The target is the nitrogen regulatory protein P-II from Clostridia: MDMNLMLIIVQENDAESLASAFKRSQIQATRIDAKGLVSSRKLNVFLVGTERTDEVLQLVSSNCKERAMEIEDQEYNGHMFVDVQKTIVIGGATIFILGEARLMKVKGGCCGD

The starting design is a 63-residue, three-helix minibinder: SPERKEIAELYRELMKGLAKLIKGIDKERALETIREAAKRLAKFSEEDKEHADIFLQLAEKYS

Folding the sequences together gives this model.
Amino acid sequence: MDMNLMLIIVQENDAESLASAFKRSQIQATRIDAKGLVSSRKLNVFLVGTERTDEVLQLVSSNCKERAMEIEDQEYNGHMFVDVQKTIVIGGATIFILGEARLMKVKGGCCGD
Amino acid sequence: SPERKEIAELYRELMKGLAKLIKGIDKERALETIREAAKRLAKFSEEDKEHADIFLQLAEKYS
């Protein structure tokens, strides 16, 4: 039985939700932590070998949407670090599927369509 | 665009190499393929560089 390999890159914030969704749908996935990222964000990688490619895409889309979040951070003003309030975009996923030359991005909110 | 075709081909090579590593097929050649493709991919965008680093981390884990 042939399976497609999918590599799914998500932010750590969404990793537990996605892992739980895979478990509930009985989709086997290997979860791998990634570190030291150019984006300075913690990422999780899921490796999924499956015939259920469309279902996996739907689960990722449902669990890893981009969304705005407010945080407190520090910025260097040339003399000292000061506290600032920032709005950042979190979530989203990058999906690679072996055997197809395509890259999928999960962006934007879902329920407003 | 020729640049988009090159980038897509590099991602395809990375995925093929990773699949071989996971299956344990021709691991030394697969690792070399991943390293070369990742090096080339890292020269495009910051996002491509981030992805290249992720593929290298995965290759290390499965080598």

The site is a largely hydrophobic face formed by target strand residues such as L5, L7, I9, I32, V45, L47 and F96, bordered by L98 and the L37–S39 loop. The binder meets it with helices 1 and 3. Every structure and outcome here is a computed prediction, untested by experiment. Each variant is built on and compared with the current lead, initially the starting design.

## Variant 1: position 58

The mutation is L to F at position 58, in helix 3, where the leucine rests against target L7, I32 and V45. The model predicts a weaker interface, so the lead is unchanged.

F58 keeps those partners and adds target L47, while binder I54 reaches target V45, but the binder shifts. The ring probably needs more room than this spot offers, so extra contacts need not mean a better fit.

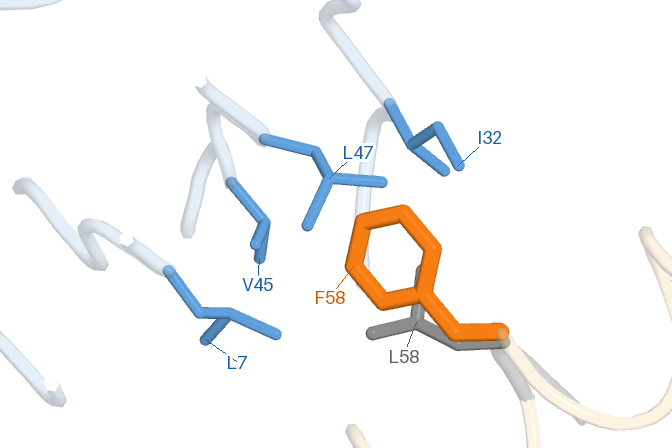
L to F at position 58 beside target L7, I32, V45 and L47, with the old binder overlaid on the new pose, the old side chain gray, the new one orange and target residues blue. Each close-up shows one of several predicted models, with close polar atoms joined by dashes; a bond that most other predictions lack is treated as absent in the text.

## Variant 2: positions 57 and 62

Two mutations fall in helix 3: Q to S at position 57 and Y to F at position 62. Q57 hydrogen-bonds to the backbone of target K35, and Y62 lies against target I32 and L47. The predicted grip neither tightens nor loosens, and neither mutation is kept.

S57 trades the hydrogen bond for contact with target L37, while F62 holds the same partners as tyrosine. The ring seems to matter more than its hydroxyl.

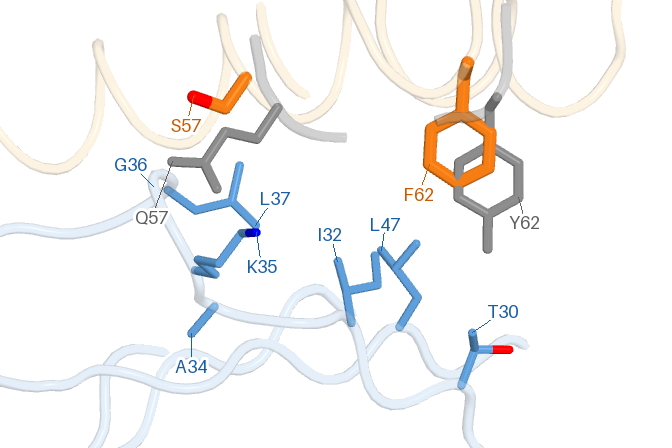
Y to F at position 62 and Q to S at position 57, near target I32, K35, L37 and L47.

## Variant 3: positions 12 and 49

This variant combines R to S at position 12, in helix 1, with K to A at position 49, in helix 3. R12 touches target A101, and K49 touches target V38. The modelled interface is about as good as the current lead's, which stays.

S12 only grazes A101, and A49 has no lasting target contact. Both long side chains appear dispensable.

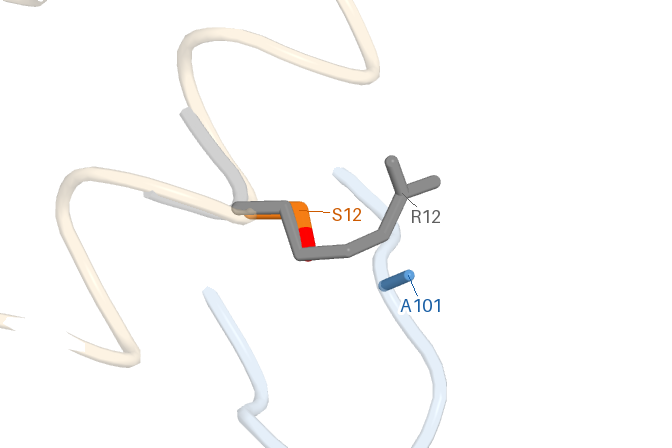
R to S at position 12, beside target A101.

## Variant 4: positions 18 and 55

The mutations are L to Y at position 18, in helix 1, and F to Y at position 55, in helix 3. L18 just brushes target L47, while F55 sits against target L7 and F96. This sequence is predicted to bind far more loosely and is dropped.

The model cannot place it reliably. A hydroxyl among hydrophobic neighbors at 55 or extra bulk at 18 could be responsible, but the two effects cannot be separated.

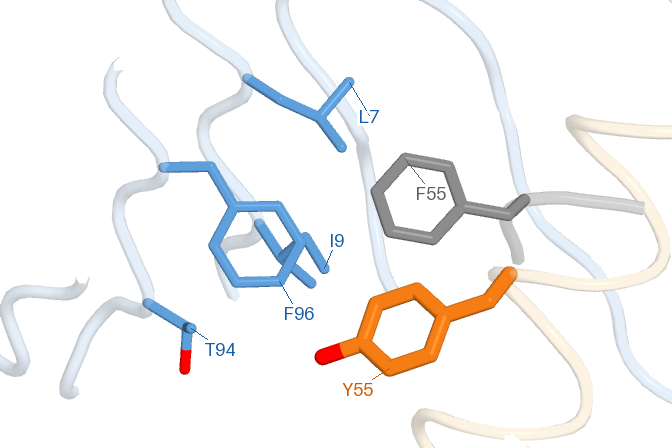
F to Y at position 55, among target L7, I9, T94 and F96.

## Variant 5: position 50

The mutation is E to K at position 50, in helix 3. The glutamate touches target V38 and hydrogen-bonds to target S39. The swap is expected to leave binding about as it is, so E50 stays.

K50 keeps the V38 contact but loses the hydrogen bond, and binder L58 loses target V45. Lysine's flexible carbon chain may be an adequate substitute here, despite the reversed charge.

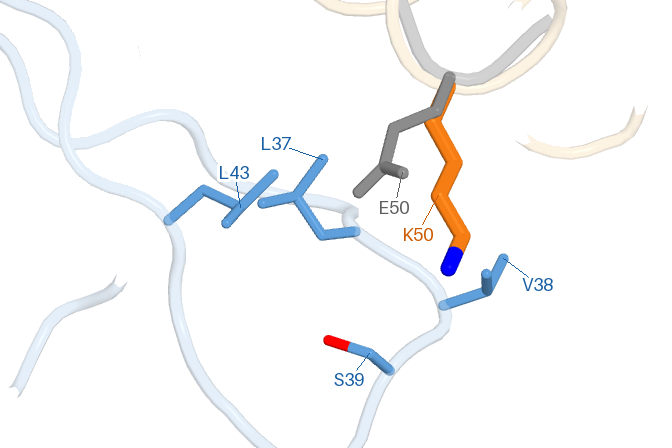
E to K at position 50, beside target L37, V38, S39 and L43.

## Variant 6: positions 16 and 53

Here K to E at position 16, in helix 1, accompanies D to S at position 53, in helix 3. K16 skims target L98, and D53 has no regular partner on the target. This form is predicted to outperform the current lead and replaces it, carrying both mutations forward.

E16 settles against target L98 and S53 against target L37, while binder R12 loses target A101. A small, neutral serine plausibly suits a neighboring leucine better than aspartate does, though either mutation could supply the gain.

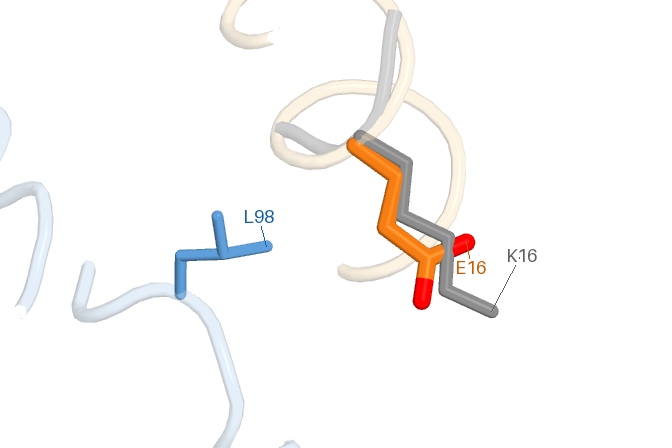
K to E at position 16, beside target L98.

## Variant 7: position 35

The mutation is R to E at position 35, in helix 2, where the arginine does not engage the target. The model predicts an interface of similar strength, and the lead stands.

E35 also stays clear of the target, which probably explains why reversing the charge matters so little.

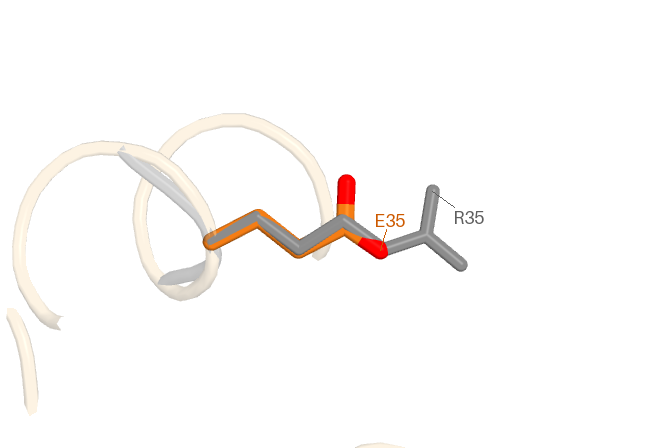
R to E at position 35, with the old binder overlaid on the new pose and no target residue near enough to draw.

## Variant 8: positions 35 and 62

R to E at position 35, away from the interface, now comes with Y to F at position 62, whose ring meets target I32 and L47. The computed grip is essentially unchanged, and neither mutation is adopted.

E35 remains out of contact, F62 keeps both partners, and binder E46 picks up target V38. Since the mutation at 35 is neutral alone, removing the hydroxyl at 62 appears neutral too.

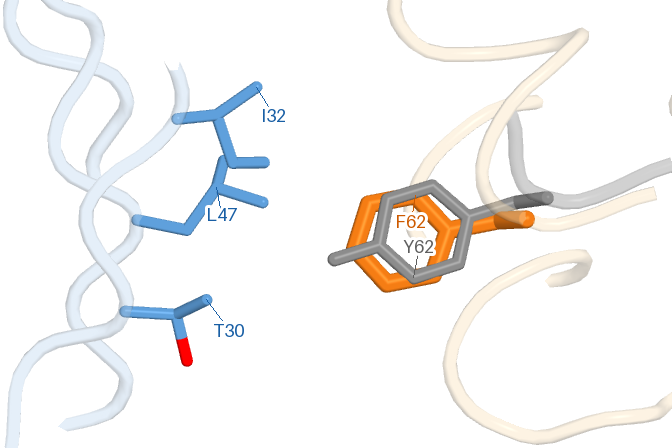
Y to F at position 62, beside target T30, I32 and L47.

## Variant 9: position 55

The mutation is F to N at position 55, replacing the ring that lies against target L7 and F96. The predicted interface is far poorer than the current lead's, so F55 stays.

N55 hardly reaches either partner, and the contacts of helix 1 change too. Binder M15 loses target L5 and L7, and binder E16 loses target L98. Instead, binder Y11 meets target L103, and binder R12 and M15 meet target A101. This single mutation suggests that F55 is a hydrophobic anchor that a small polar side chain cannot replace.

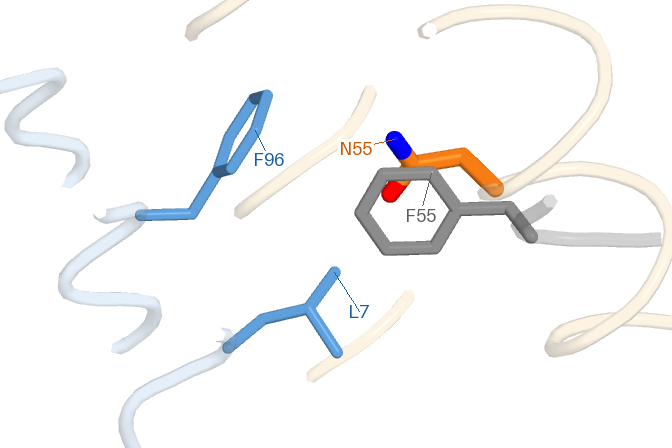
F to N at position 55, beside target L7 and F96.

## Variant 10: positions 51, 53, 61 and 62

Helix 3 receives H to S at position 51, S to Y at position 53, K to W at position 61 and Y to V at position 62. On the target, H51 touches F96, S53 touches L37, K61 touches I32, and Y62 touches I32 and L47. The sequence is modelled as binding much less tightly and is set aside.

The binder moves. Y53 adds target G36 and W61 adds target T30, but S51 nearly loses F96 and V62 loses both partners. New bulk at the edges apparently fails to make up for two lost rings, although no one mutation can be blamed.

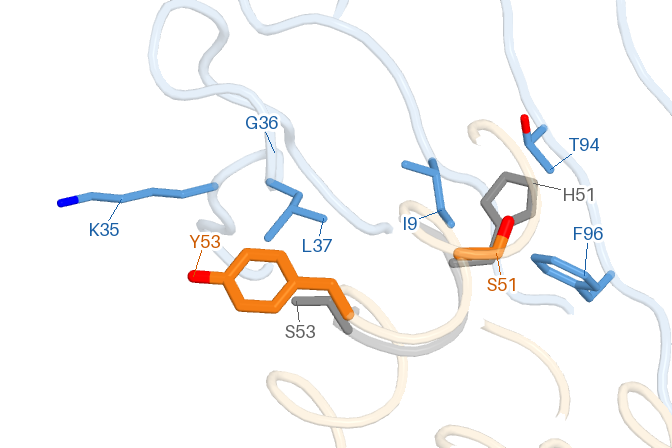
S to Y at position 53 and H to S at position 51, near target G36, L37 and F96.

## Variant 11: positions 32, 46, 48 and 62

The mutations are E to R at position 32, in helix 2, and E to D at position 46, D to H at position 48 and Y to F at position 62, in helix 3. Of the old residues, only Y62 consistently touches the target, at I32 and L47. The combination is expected to improve binding, and all four enter the current lead.

D46 meets target V38, F62 keeps its partners, and binder I54 gains target L43. R32 and H48 stay off the target. Since F62 looked neutral earlier, a better fit near the V38 loop or an indirect effect of the altered charges may be responsible.

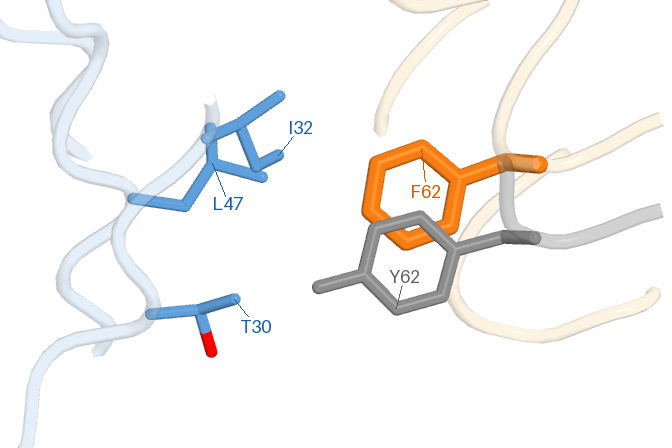
Y to F at position 62, with target T30, I32 and L47.

## Variant 12: position 50

The mutation is E to Y at position 50. In the current lead, E50 touches target G36 and V38 and hydrogen-bonds to the backbone of target L37, V38 and S39, as well as the S39 side chain. The tyrosine form is predicted to perform worse and is not kept.

Y50 touches target V38 and L43 without those hydrogen bonds. The binder repositions, its K49 losing target V38 and its I22 gaining target L5. Lysine was tolerated in an earlier lead, so the rigid ring may be the problem, or the hydrogen bonds may now matter more.

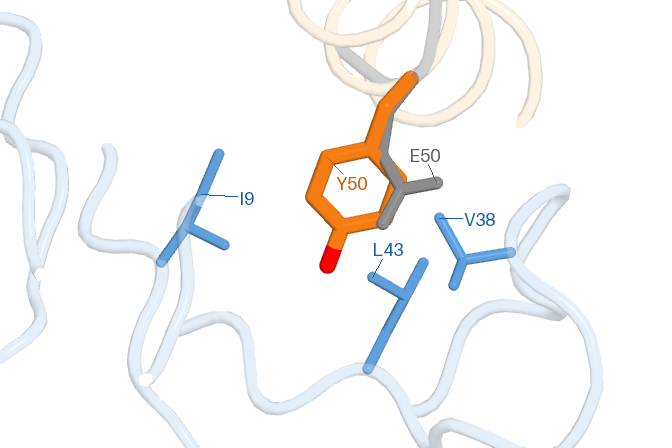
E to Y at position 50 near target I9, V38 and L43, with the old binder overlaid on the new pose.

## Variant 13: positions 18 and 49

This variant pairs L to R at position 18 with K to Y at position 49. L18 lightly touches target L7 and L47, and K49 lies along target L37 and V38. The model predicts a much weaker interface, and the lead stands.

No dependable binding arrangement emerges. Arginine may bring a charge into hydrophobic surroundings, or tyrosine may crowd the loop. Both variants that replace L18 fare badly, but each carries a second mutation.

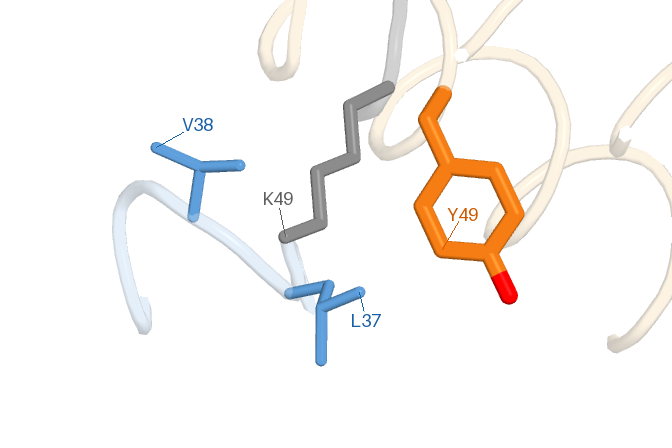
K to Y at position 49 beside target L37 and V38, with the variant overlaid on the earlier design's pose.

## Variant 14: positions 8, 12, 46 and 47

The mutations are A to E at position 8, R to L at position 12, D to E at position 46 and E to R at position 47. In the current lead, R12 touches target A101 and D46 touches target V38, while A8 and E47 have no persistent partners. The predicted grip loosens sharply, and all four are discarded.

The binder's placement is too uncertain for contacts to explain this. E47 forms a salt bridge with target K105 in the starting design, so repulsion of R47 is one possibility.

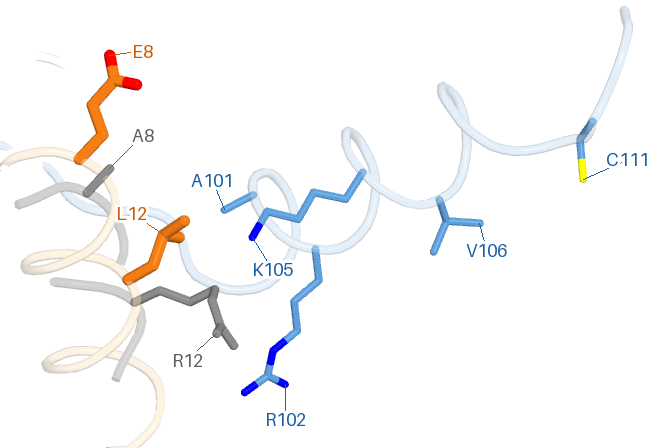
R to L at position 12 and A to E at position 8, near target A101, R102 and K105.

## Variant 15: position 16

The mutation is E to Q at position 16, where glutamate leans on target L98. The computed interface roughly matches the current lead's, so E16 remains.

Q16 makes the same contact, suggesting that shape matters more here than negative charge.

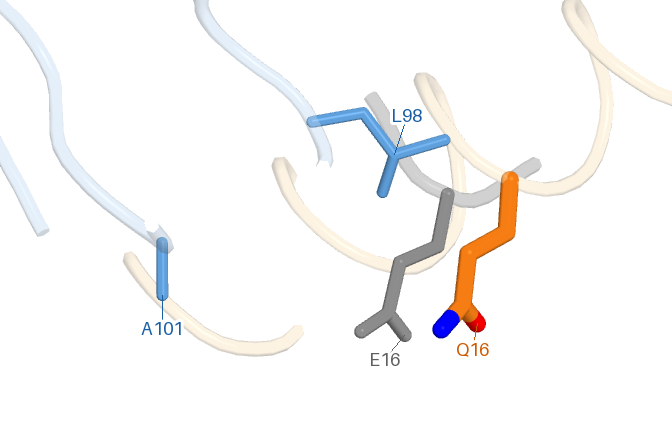
E to Q at position 16, beside target L98 and A101.

## Variant 16: positions 4, 15, 53 and 62

This variant has R to L at position 4, M to F at position 15, S to R at position 53 and F to L at position 62. R4 is clear of the target, while M15 spans target L5, L7, F96 and L98. S53 meets target L37, and F62 meets target I32 and L47. The sequence is predicted to bind far more weakly and is dropped.

The model settles on no convincing complex. A rigid ring may fit poorly where flexible methionine reaches several partners, but added bulk at 53 and the lost ring at 62 are also suspects.

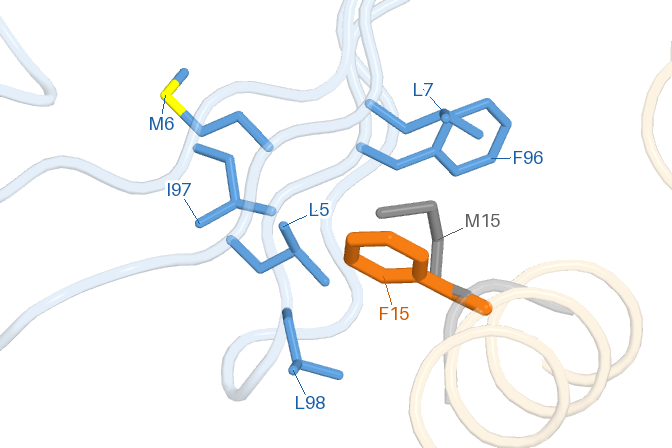
M to F at position 15, among target L5, L7, F96 and L98.

## Variant 17: position 12

The mutation is R to K at position 12, where arginine touches target A101. It is expected to make little difference to binding, and R12 is retained.

K12 loses the contact at no evident cost, as serine largely did in variant 3. This contact appears to be peripheral.

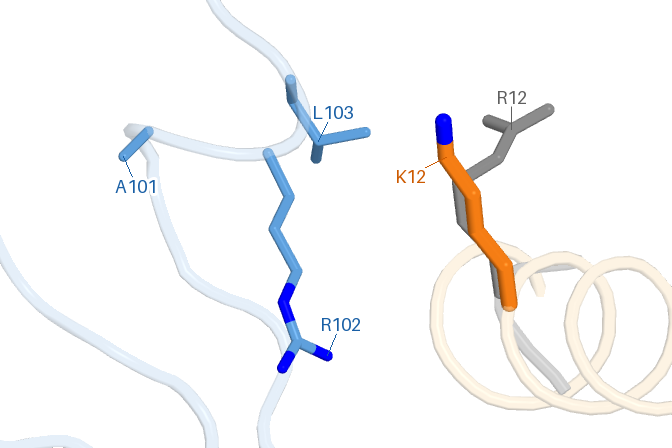
R to K at position 12, near target A101, R102 and L103.

## Variant 18: position 58

The mutation is L to V at position 58, where leucine contacts target L7, I32 and V45. The valine form is predicted to do better against the target and becomes the current lead.

V58 keeps I32 and V45 and exchanges L7 for L47, while binder I22 gains target L5. Given that the larger phenylalanine fared worse, a compact side chain probably lets the helices sit more comfortably on the strands.

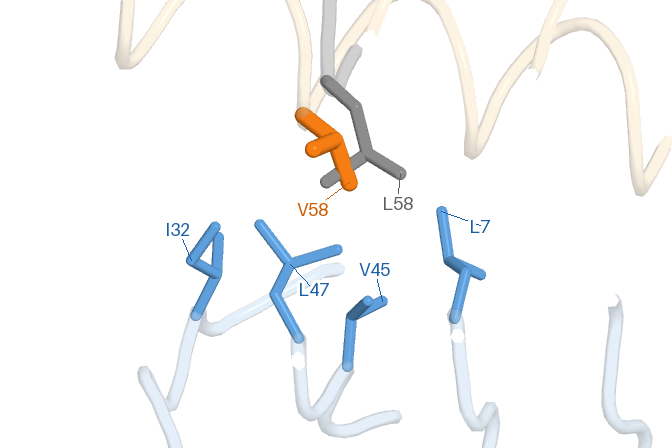
L to V at position 58, among target L7, I32, V45 and L47.

## What the predictions favor

The best design overall is variant 18: SPERKEIAELYRELMEGLAKLIKGIDKERALRTIREAAKRLAKFSDEHKEHASIFLQVAEKFS

It carries E16, R32, D46, H48, S53, V58 and F62. Its interface is modelled with confidence, and its predicted binding is far better than the starting design's.

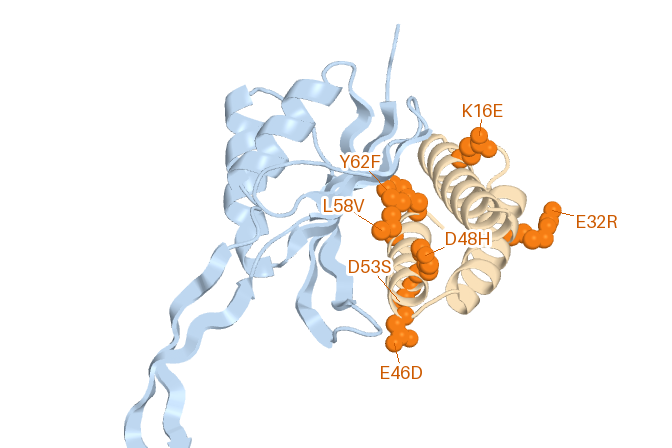
The whole final complex, with the target pale blue, the binder pale orange and side chains that differ from the start as orange spheres.

The predictions favor a well-fitted hydrophobic center. Binder M15 spans target L5, L7, F96, I97 and L98, with binder Y11 and H51 also against F96, and binder I54 covers target I9 and L43. The clearest requirements are a large nonpolar ring at binder position 55 and a compact hydrophobic residue at 58. At 62, either F or Y serves against target I32 and L47.

Around that center, the favored binder has D46, a small S53 and hydrogen-bonding E50 along the target's L37–S39 loop, with E or Q at 16 against target L98. Binder Q57 bonds to the backbone of target K35, and binder E47 pairs with target K105. Binder positions 12 and 35 tolerate some change.

The predictions argue against a small polar residue at binder position 55 and against rings at 50 or 58. Replacing M15 or L18, enlarging S53, reversing the charge at 47 or removing the ring at 62 also calls for caution, though that evidence comes only from combined mutations.